Designing a minibinder for small ribosomal subunit protein bS6

The target is small ribosomal subunit protein bS6 from Salinispora arenicola.

Target sequence: MRHYEIMVILDSSLEERTVAPSLDTYLNVIRTAGGSVEKTDVWGRRRLAYEIDKKTEGIYAVIDLQATPAAVAELERQLRLNESVLRTKVIRPEVR

Starting binder sequence: PPFYRKYYALYFIMKDMIEELGKKARSRKELLKIYRKAVEHLVEEFGVDRSIAEELLEAVLAQ

Structure prediction before any mutation:
Amino acid sequence: MRHYEIMVILDSSLEERTVAPSLDTYLNVIRTAGGSVEKTDVWGRRRLAYEIDKKTEGIYAVIDLQATPAAVAELERQLRLNESVLRTKVIRPEVR
Amino acid sequence: PPFYRKYYALYFIMKDMIEELGKKARSRKELLKIYRKAVEHLVEEFGVDRSIAEELLEAVLAQ
């Protein structure tokens, strides 16, 4: 198990209050693999410095995890299938 | 660990801005404008203290 941070940028048309619950359903990938979610920090709406999918703003959230690399990769894969997710990034891999 | 460990998400945001906006720079003058713009973006949109935003930029450029 390693500490990971993952950043997610979501479509700004979503209600900010729904972001953490929506992410939590994806986070079961982590829990099922024996990991844990240490924090889900929704930063809120921000202007983007450049367009992503023709969007000029997004909702930023940062999630702190204890997980295996495989579980994080699967979480990232599932998030990227959601059309409301503009960007995902594993920010803090400990190795490589 | 680097000084930016507690600012990892902000470090990535700075790095991403520099990489993506920098693709359009055709001169050092344009690149310096992008650096200033990236610092201002973190201060204005993310509420980051300017001195911290400048340290994050320096960390990105050192990598």

All structures and binding effects described here are computed predictions, not measurements.

Q: In round 1, the starting binder is the incumbent, the design to beat. Its I13 rests against target M7, W43 and Y60, while its H41 hydrogen-bonds to the target's R47 backbone and touches L48 and A49. Is the I13M, H41W variant better, worse or tied?

A: Predicted worse, so the incumbent stays. Both new residues keep the old contacts, but binder E44 and E45 lose their salt bridges to target R47. The bulkier tryptophan may disturb its neighbours, though neither substitution is tested alone.

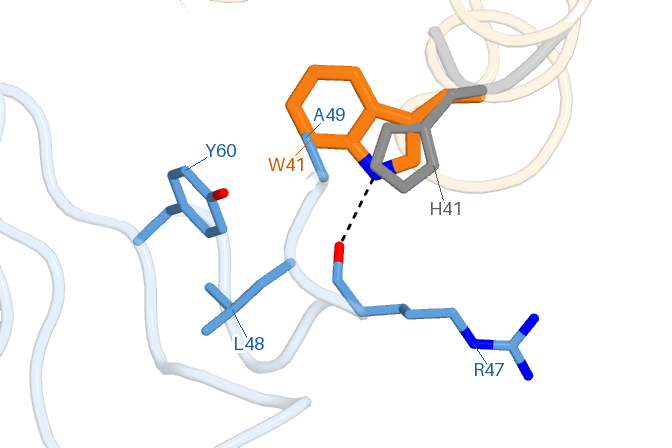
H41W beside target R47, L48, A49 and Y60, with the old side chain gray, the new one orange and target residues blue. Each close-up shows one of several predicted models, with close polar atoms joined by dashes; a bond that most other predictions lack is treated as absent in the text.

Q: Round 2 pairs H41Y with F46V. Binder H41 lies along target R47 to A49, and binder F46 sits against target W43, R46 and Y60. How would you characterise the effect on binding?

A: Unfavourable: predicted binding suffers, and the pair is dropped. Binder Y41 adds a hydrogen bond to the target's A49 backbone, but V46 only grazes target W43 and R46. Losing the phenyl ring's packing probably outweighs that gain.

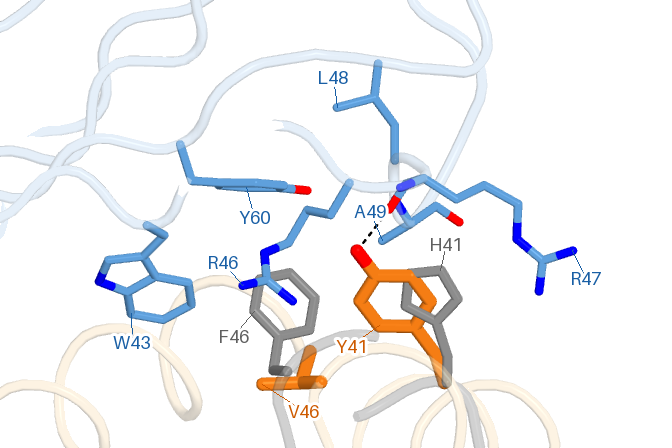
H41Y and F46V with target W43, R46 to A49, and Y60.

Q: Round 3 combines A9T, D16E and H41Y. On the binder's first helix, A9 touches target W43, and D16 hydrogen-bonds to target Y50 and pairs with R87. Is binding up, down or flat?

A: Slightly down in the prediction, so the incumbent holds. Binder T9 gains a hydrogen bond to target E5, E16 a salt bridge to target K89, and Y41 a hydrogen bond to target Y60. Binder F12 and I13 both lose some packing, which may offset these polar gains.

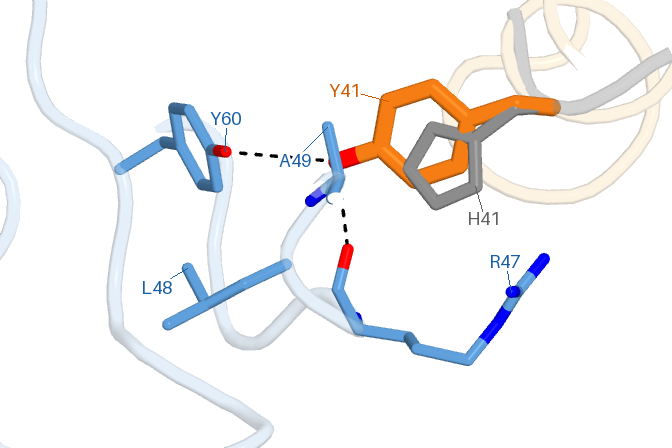
H41Y with target R47, L48, A49 and Y60.

Q: Round 4 makes M17L and F46Y. Binder M17 touches target A49, and F46 meets target W43, R46 and Y60. What do you predict for target engagement?

A: Probably far weaker engagement, and neither substitution is kept. The binder cannot be placed reliably, so no contacts explain the result. The added hydroxyl may fit poorly, or branched leucine may be a poor stand-in for flexible methionine.

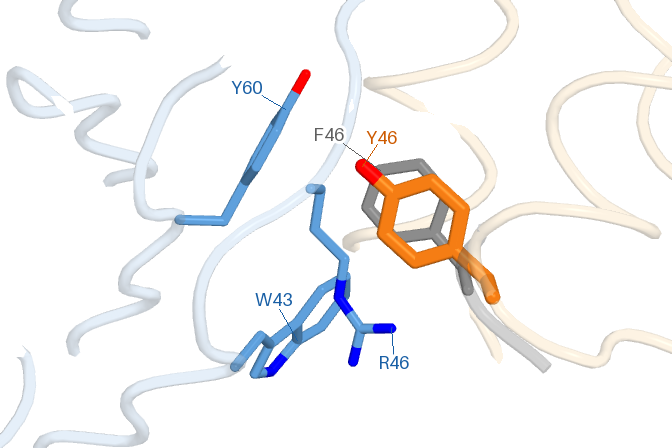
F46Y with target W43, R46 and Y60.

Q: Round 5 makes I13N, M17I and F46V, at binder residues that together cover target M7, W43, R46, A49 and Y60. Which tag fits: better, worse or tie?

A: Predicted far worse, and discarded. No dependable bound structure emerges. A polar asparagine at binder position 13 and a small valine at 46 plausibly remove too much hydrophobic surface.

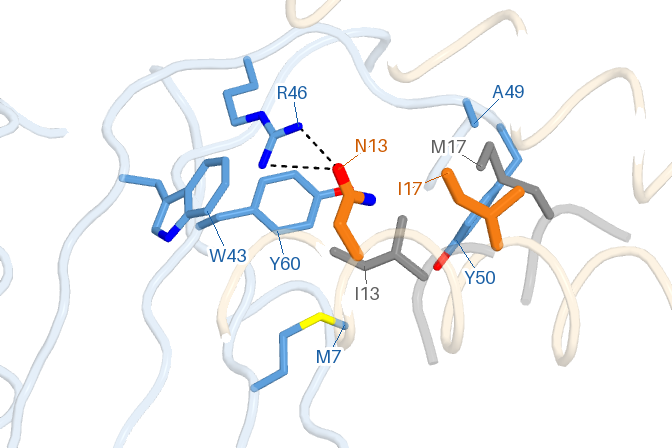
I13N and M17I with target M7, W43, R46, A49, Y50 and Y60.

Q: Round 6 tries F12D and M17V. Binder F12 lies against target M7, K89 and I91, and M17 against target A49. What is the effect on binding?

A: Strongly unfavourable: predicted binding suffers badly, and the incumbent stays. The complex is too uncertain to interpret. Trading a ring for a charge while shortening the nearby methionine may leave too little packing.

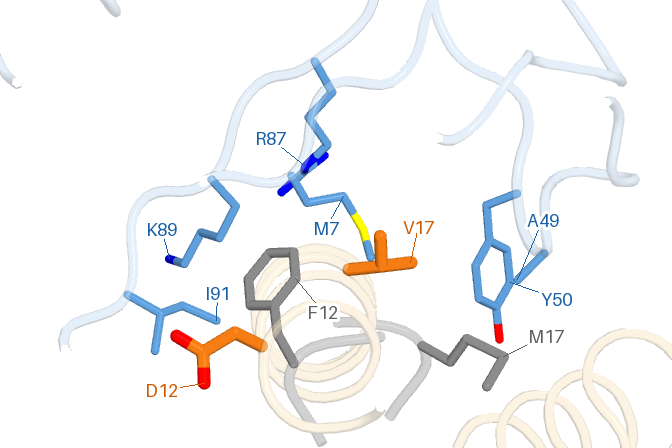
F12D and M17V with target M7, A49, Y50, R87, K89 and I91.

Q: Round 7 brings Y8E, F12Y and H41Y. Binder Y8 only brushes target E5 and I91, F12 covers target M7, K89 and I91, and H41 lies along target R47 to A49. Up, down or flat?

A: Predicted binding is down, so nothing carries forward. Binder Y12 hydrogen-bonds to target R87 but leaves I91, and Y41 again bonds to target Y60. Binder E8 sits near target E5, where repulsion between like charges may contribute to the decline.

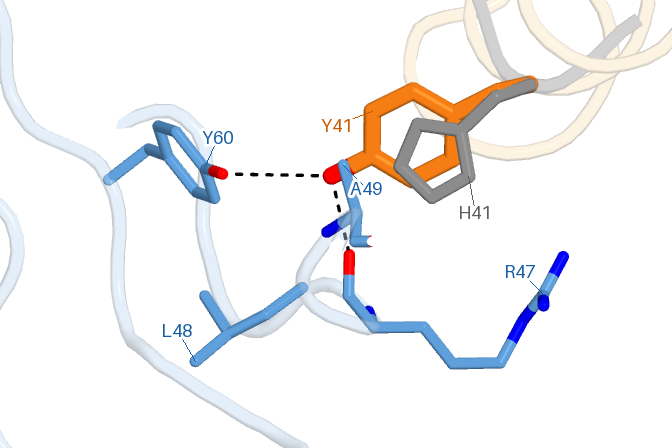
H41Y near target R47, L48, A49 and Y60.

Q: Round 8 makes I13W and E45D. Binder I13 touches target M7, W43 and Y60, while E45 hydrogen-bonds with target R46 and R47 and forms a salt bridge to the latter. What follows for engagement?

A: Probably far weaker engagement, and the variant is set aside. With no trustworthy placement, the cause is uncertain. Tryptophan may be too large for the site, or aspartate may not reproduce the glutamate's bonds.

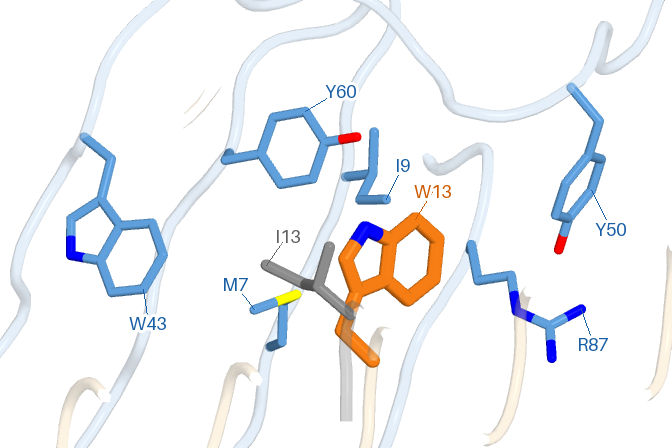
I13W with target M7, I9, W43, Y50, Y60 and R87.

Q: Round 9 combines L10W, I13M and E20D. Binder L10 and I13 both lean on target W43, and E20 on target Y50. Better, worse or tie?

A: Far worse by prediction, leaving the incumbent in place. There is no reliable complex to inspect. A large indole at binder position 10 might crowd target W43, but the other substitutions could share the blame.

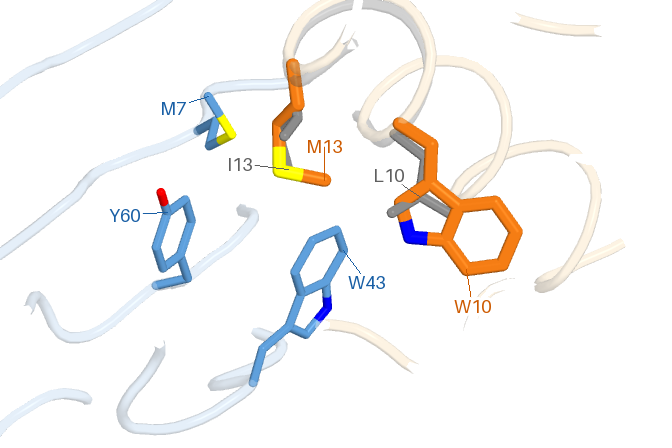
I13M and L10W with target M7, W43 and Y60.

Q: Round 10 pairs F12D with L21H. Binder F12 contacts target M7, K89 and I91, and L21 contacts target A49. How would you characterise the effect?

A: Unfavourable: modelled binding suffers, and the pair is dropped. Binder D12 forms a salt bridge with target K89 but loses M7, while H21 hydrogen-bonds to the target's A49 backbone. Binder I13 and H41 also lose packing, so the polar gains seem not to repay the lost nonpolar contact.

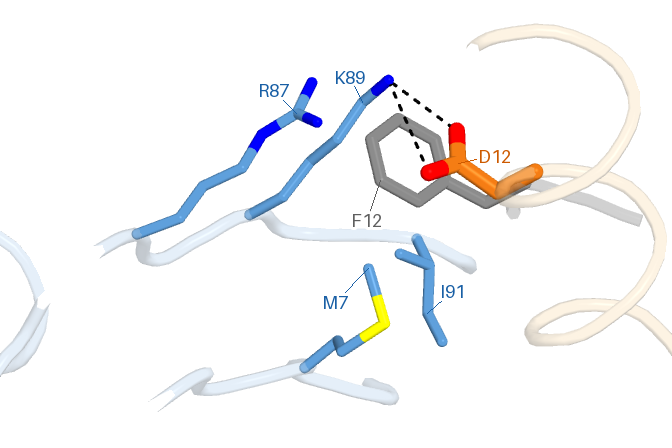
F12D with target M7, R87, K89 and I91.

Q: Round 11 makes P1L, Y8S and E45N. Binder P1 has no steady contact, Y8 skims target E5 and I91, and E45 bonds to target R46 and R47. Is binding up, down or flat?

A: Sharply up in the prediction, and this variant becomes the incumbent. Binder L1 grazes target V95, and S8 hydrogen-bonds to target E5. Binder N45 keeps the backbone hydrogen bonds and rests against both target R46 and R47.

The salt bridges to target R47 disappear, as does binder H41's hold on R47 and L48. A close fit may matter more than charge pairing here, though no single substitution can take the credit.

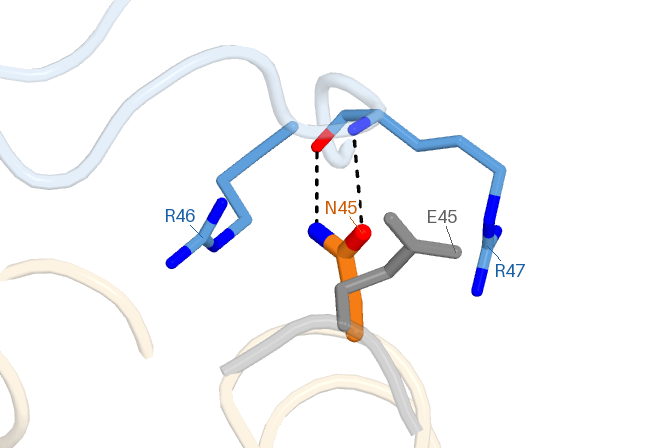
E45N with target R46 and R47.

Q: Round 12 tries S8V, H41I and N45D. Binder S8 bonds to target E5, H41 now touches only target A49, and N45 holds target R46 and R47. What do you predict for engagement?

A: Probably far weaker engagement, so the incumbent stands. No credible bound arrangement is found. All three substitutions remove side-chain hydrogen-bond donors, which may matter opposite a carboxylate and backbone carbonyls.

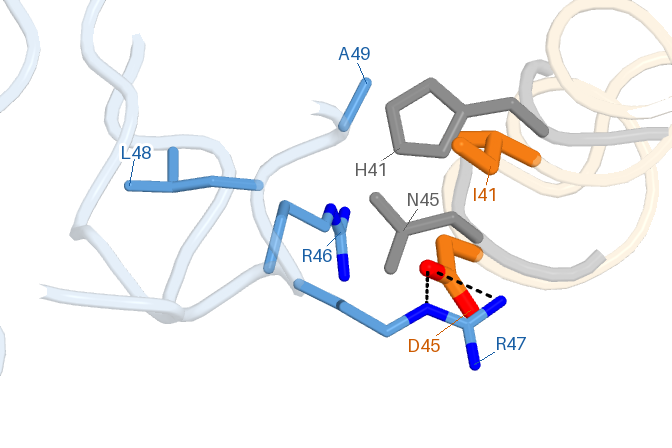
N45D and H41I with target R46, R47, L48 and A49.

Q: Round 13 applies A9T and H41Y. In the incumbent, A9 touches target W43 and V62, and H41 touches target A49. Which tag fits: better, worse or tie?

A: Predicted better, and both substitutions join the incumbent. Binder T9 hydrogen-bonds to target E5 and adds packing on M7 and I91, suggesting that threonine's hydroxyl and methyl suit this mixed surface. Binder Y41 lies along target R47 to A49, bonding to the R47 and A49 backbones and to Y60. The same pair fares slightly worse in round 3, so D16E or the earlier background probably accounts for the difference.

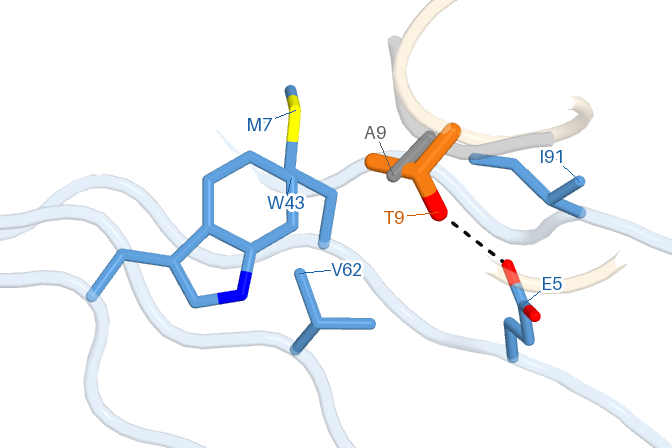
A9T with target E5, M7, W43, V62 and I91.

Q: Round 14 makes S8Y, T9P and N45E. Binder S8 now touches target P93, T9 bonds to target E5 amid nonpolar contacts, and N45 holds target R46 and R47. What is the effect on binding?

A: Strongly unfavourable: computed binding falls steeply, and the variant is rejected. Binder Y8 still touches target P93 and E45 regains its salt bridge, but P9 keeps only target W43 and V62. Proline lacks the hydroxyl and may distort the helix, which would fit binder F12 losing target M7 and K89. The two reversions may also cost something.

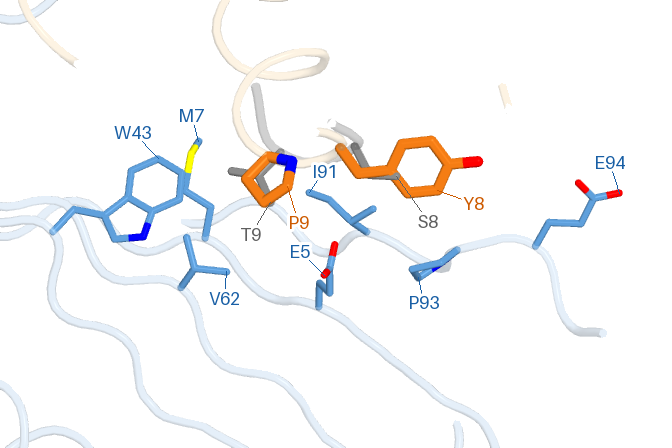
T9P and S8Y with target E5, M7, W43, V62, I91, P93 and E94.

Q: Round 15 tries K6Y and F12L. Binder K6, in a loop, has no lasting contact, while F12 meets target M7, R87, K89 and I91. Up, down or flat?

A: About flat in the prediction, so the incumbent is retained. Binder Y6 spreads over target E5, D41, W43 and V62 and hydrogen-bonds to D64, whereas the smaller L12 keeps only target K89 and I91. A gain and a loss may be cancelling.

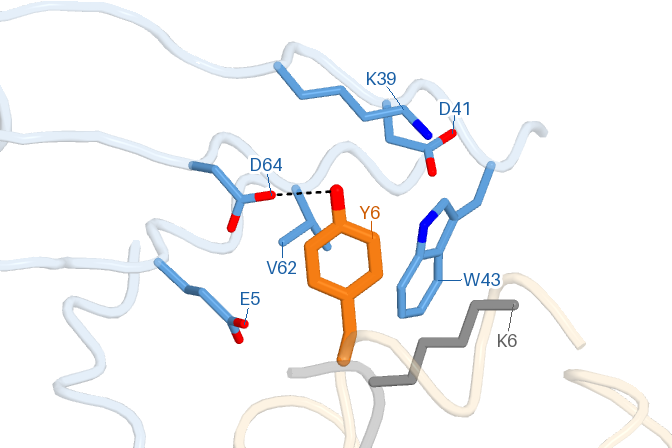
K6Y with target E5, K39, D41, W43, V62 and D64.

Q: Round 16 combines F12Y, I13F and Y41I. Binder F12 and I13 share target M7, I13 also touches target Y60, and Y41 bonds to target R47, A49 and Y60. What follows for engagement?

A: Probably far weaker engagement, and none is kept. The binder finds no convincing position. Isoleucine cannot make tyrosine's side-chain hydrogen bonds, and larger residues at binder positions 12 and 13 may crowd the target's sheet.

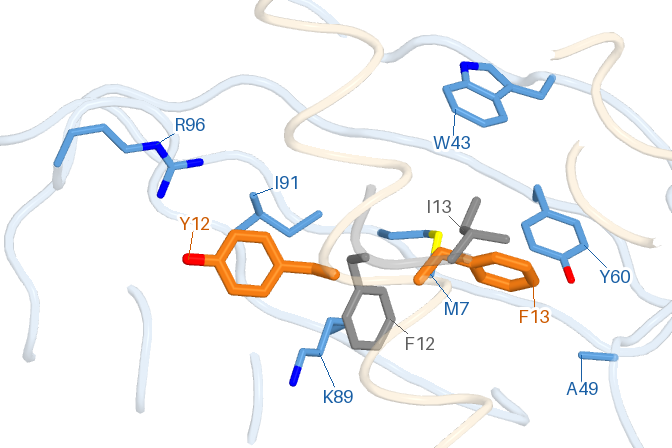
F12Y and I13F with target M7, W43, A49, Y60, K89, I91 and R96.

Q: Round 17 makes Y4E, Y7W and L21H. Binder Y4 and Y7 make no steady contact, and L21 just reaches target A49 and Y50. Better, worse or tie?

A: Predicted slightly better, making this the incumbent. Binder W7 rests on target R96, H21 hydrogen-bonds to the target's A49 backbone, and E4 has no steady partner. Binder K6 gains contact with target W43 and a salt bridge to D64, while binder T9 and F12 shed some packing. The small gain may come from these additions at the rim.

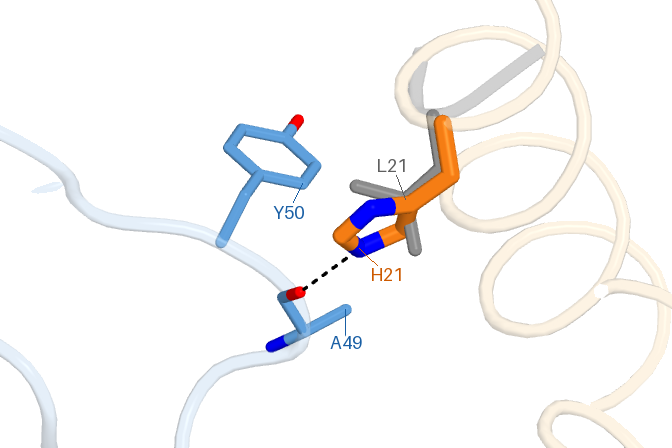
L21H with target A49 and Y50.

The round 17 design is the best overall, carrying P1L, Y4E, Y7W, Y8S, A9T, L21H, H41Y and E45N. It is predicted to bind far better than the start, with a confidently modelled interface.

Final binder sequence: LPFERKWSTLYFIMKDMIEEHGKKARSRKELLKIYRKAVEYLVENFGVDRSIAEELLEAVLAQ

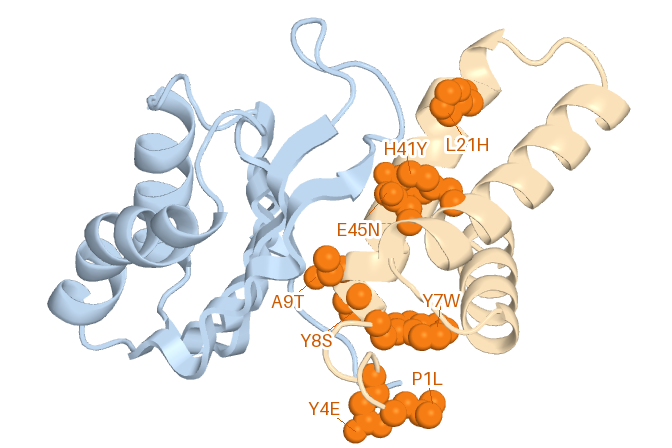
The final complex, with the target pale blue, the binder pale orange and side chains that differ from the start as orange spheres.

The predictions favour a hydrophobic core on the target's strands: binder L10 on target W43, F12 and I13 on target M7, and F46 against target W43, R46 and Y60. Every variant altering binder I13 or F46 fares worse, though always alongside other substitutions. At binder position 12, only the leucine variant ties, and it also carries K6Y.

Around that core, they favour neutral hydrogen-bonding side chains: small S8 and T9 near target E94 and E5 respectively, and N45, Y41 and H21 along the target's R46 to A49 stretch. Binder D16 and K6 supply salt bridges to target R87 and D64, while M17, E20 and W7 cover target A49, Y50 and R96.

The predictions argue against shrinking, enlarging or charging the core, placing proline at binder position 9 or an acid beside target E5, and giving up the hydrogen-bond donors at binder positions 41 and 45. On this target, an added salt bridge seems a poor trade for close packing and hydrogen bonds to the backbone.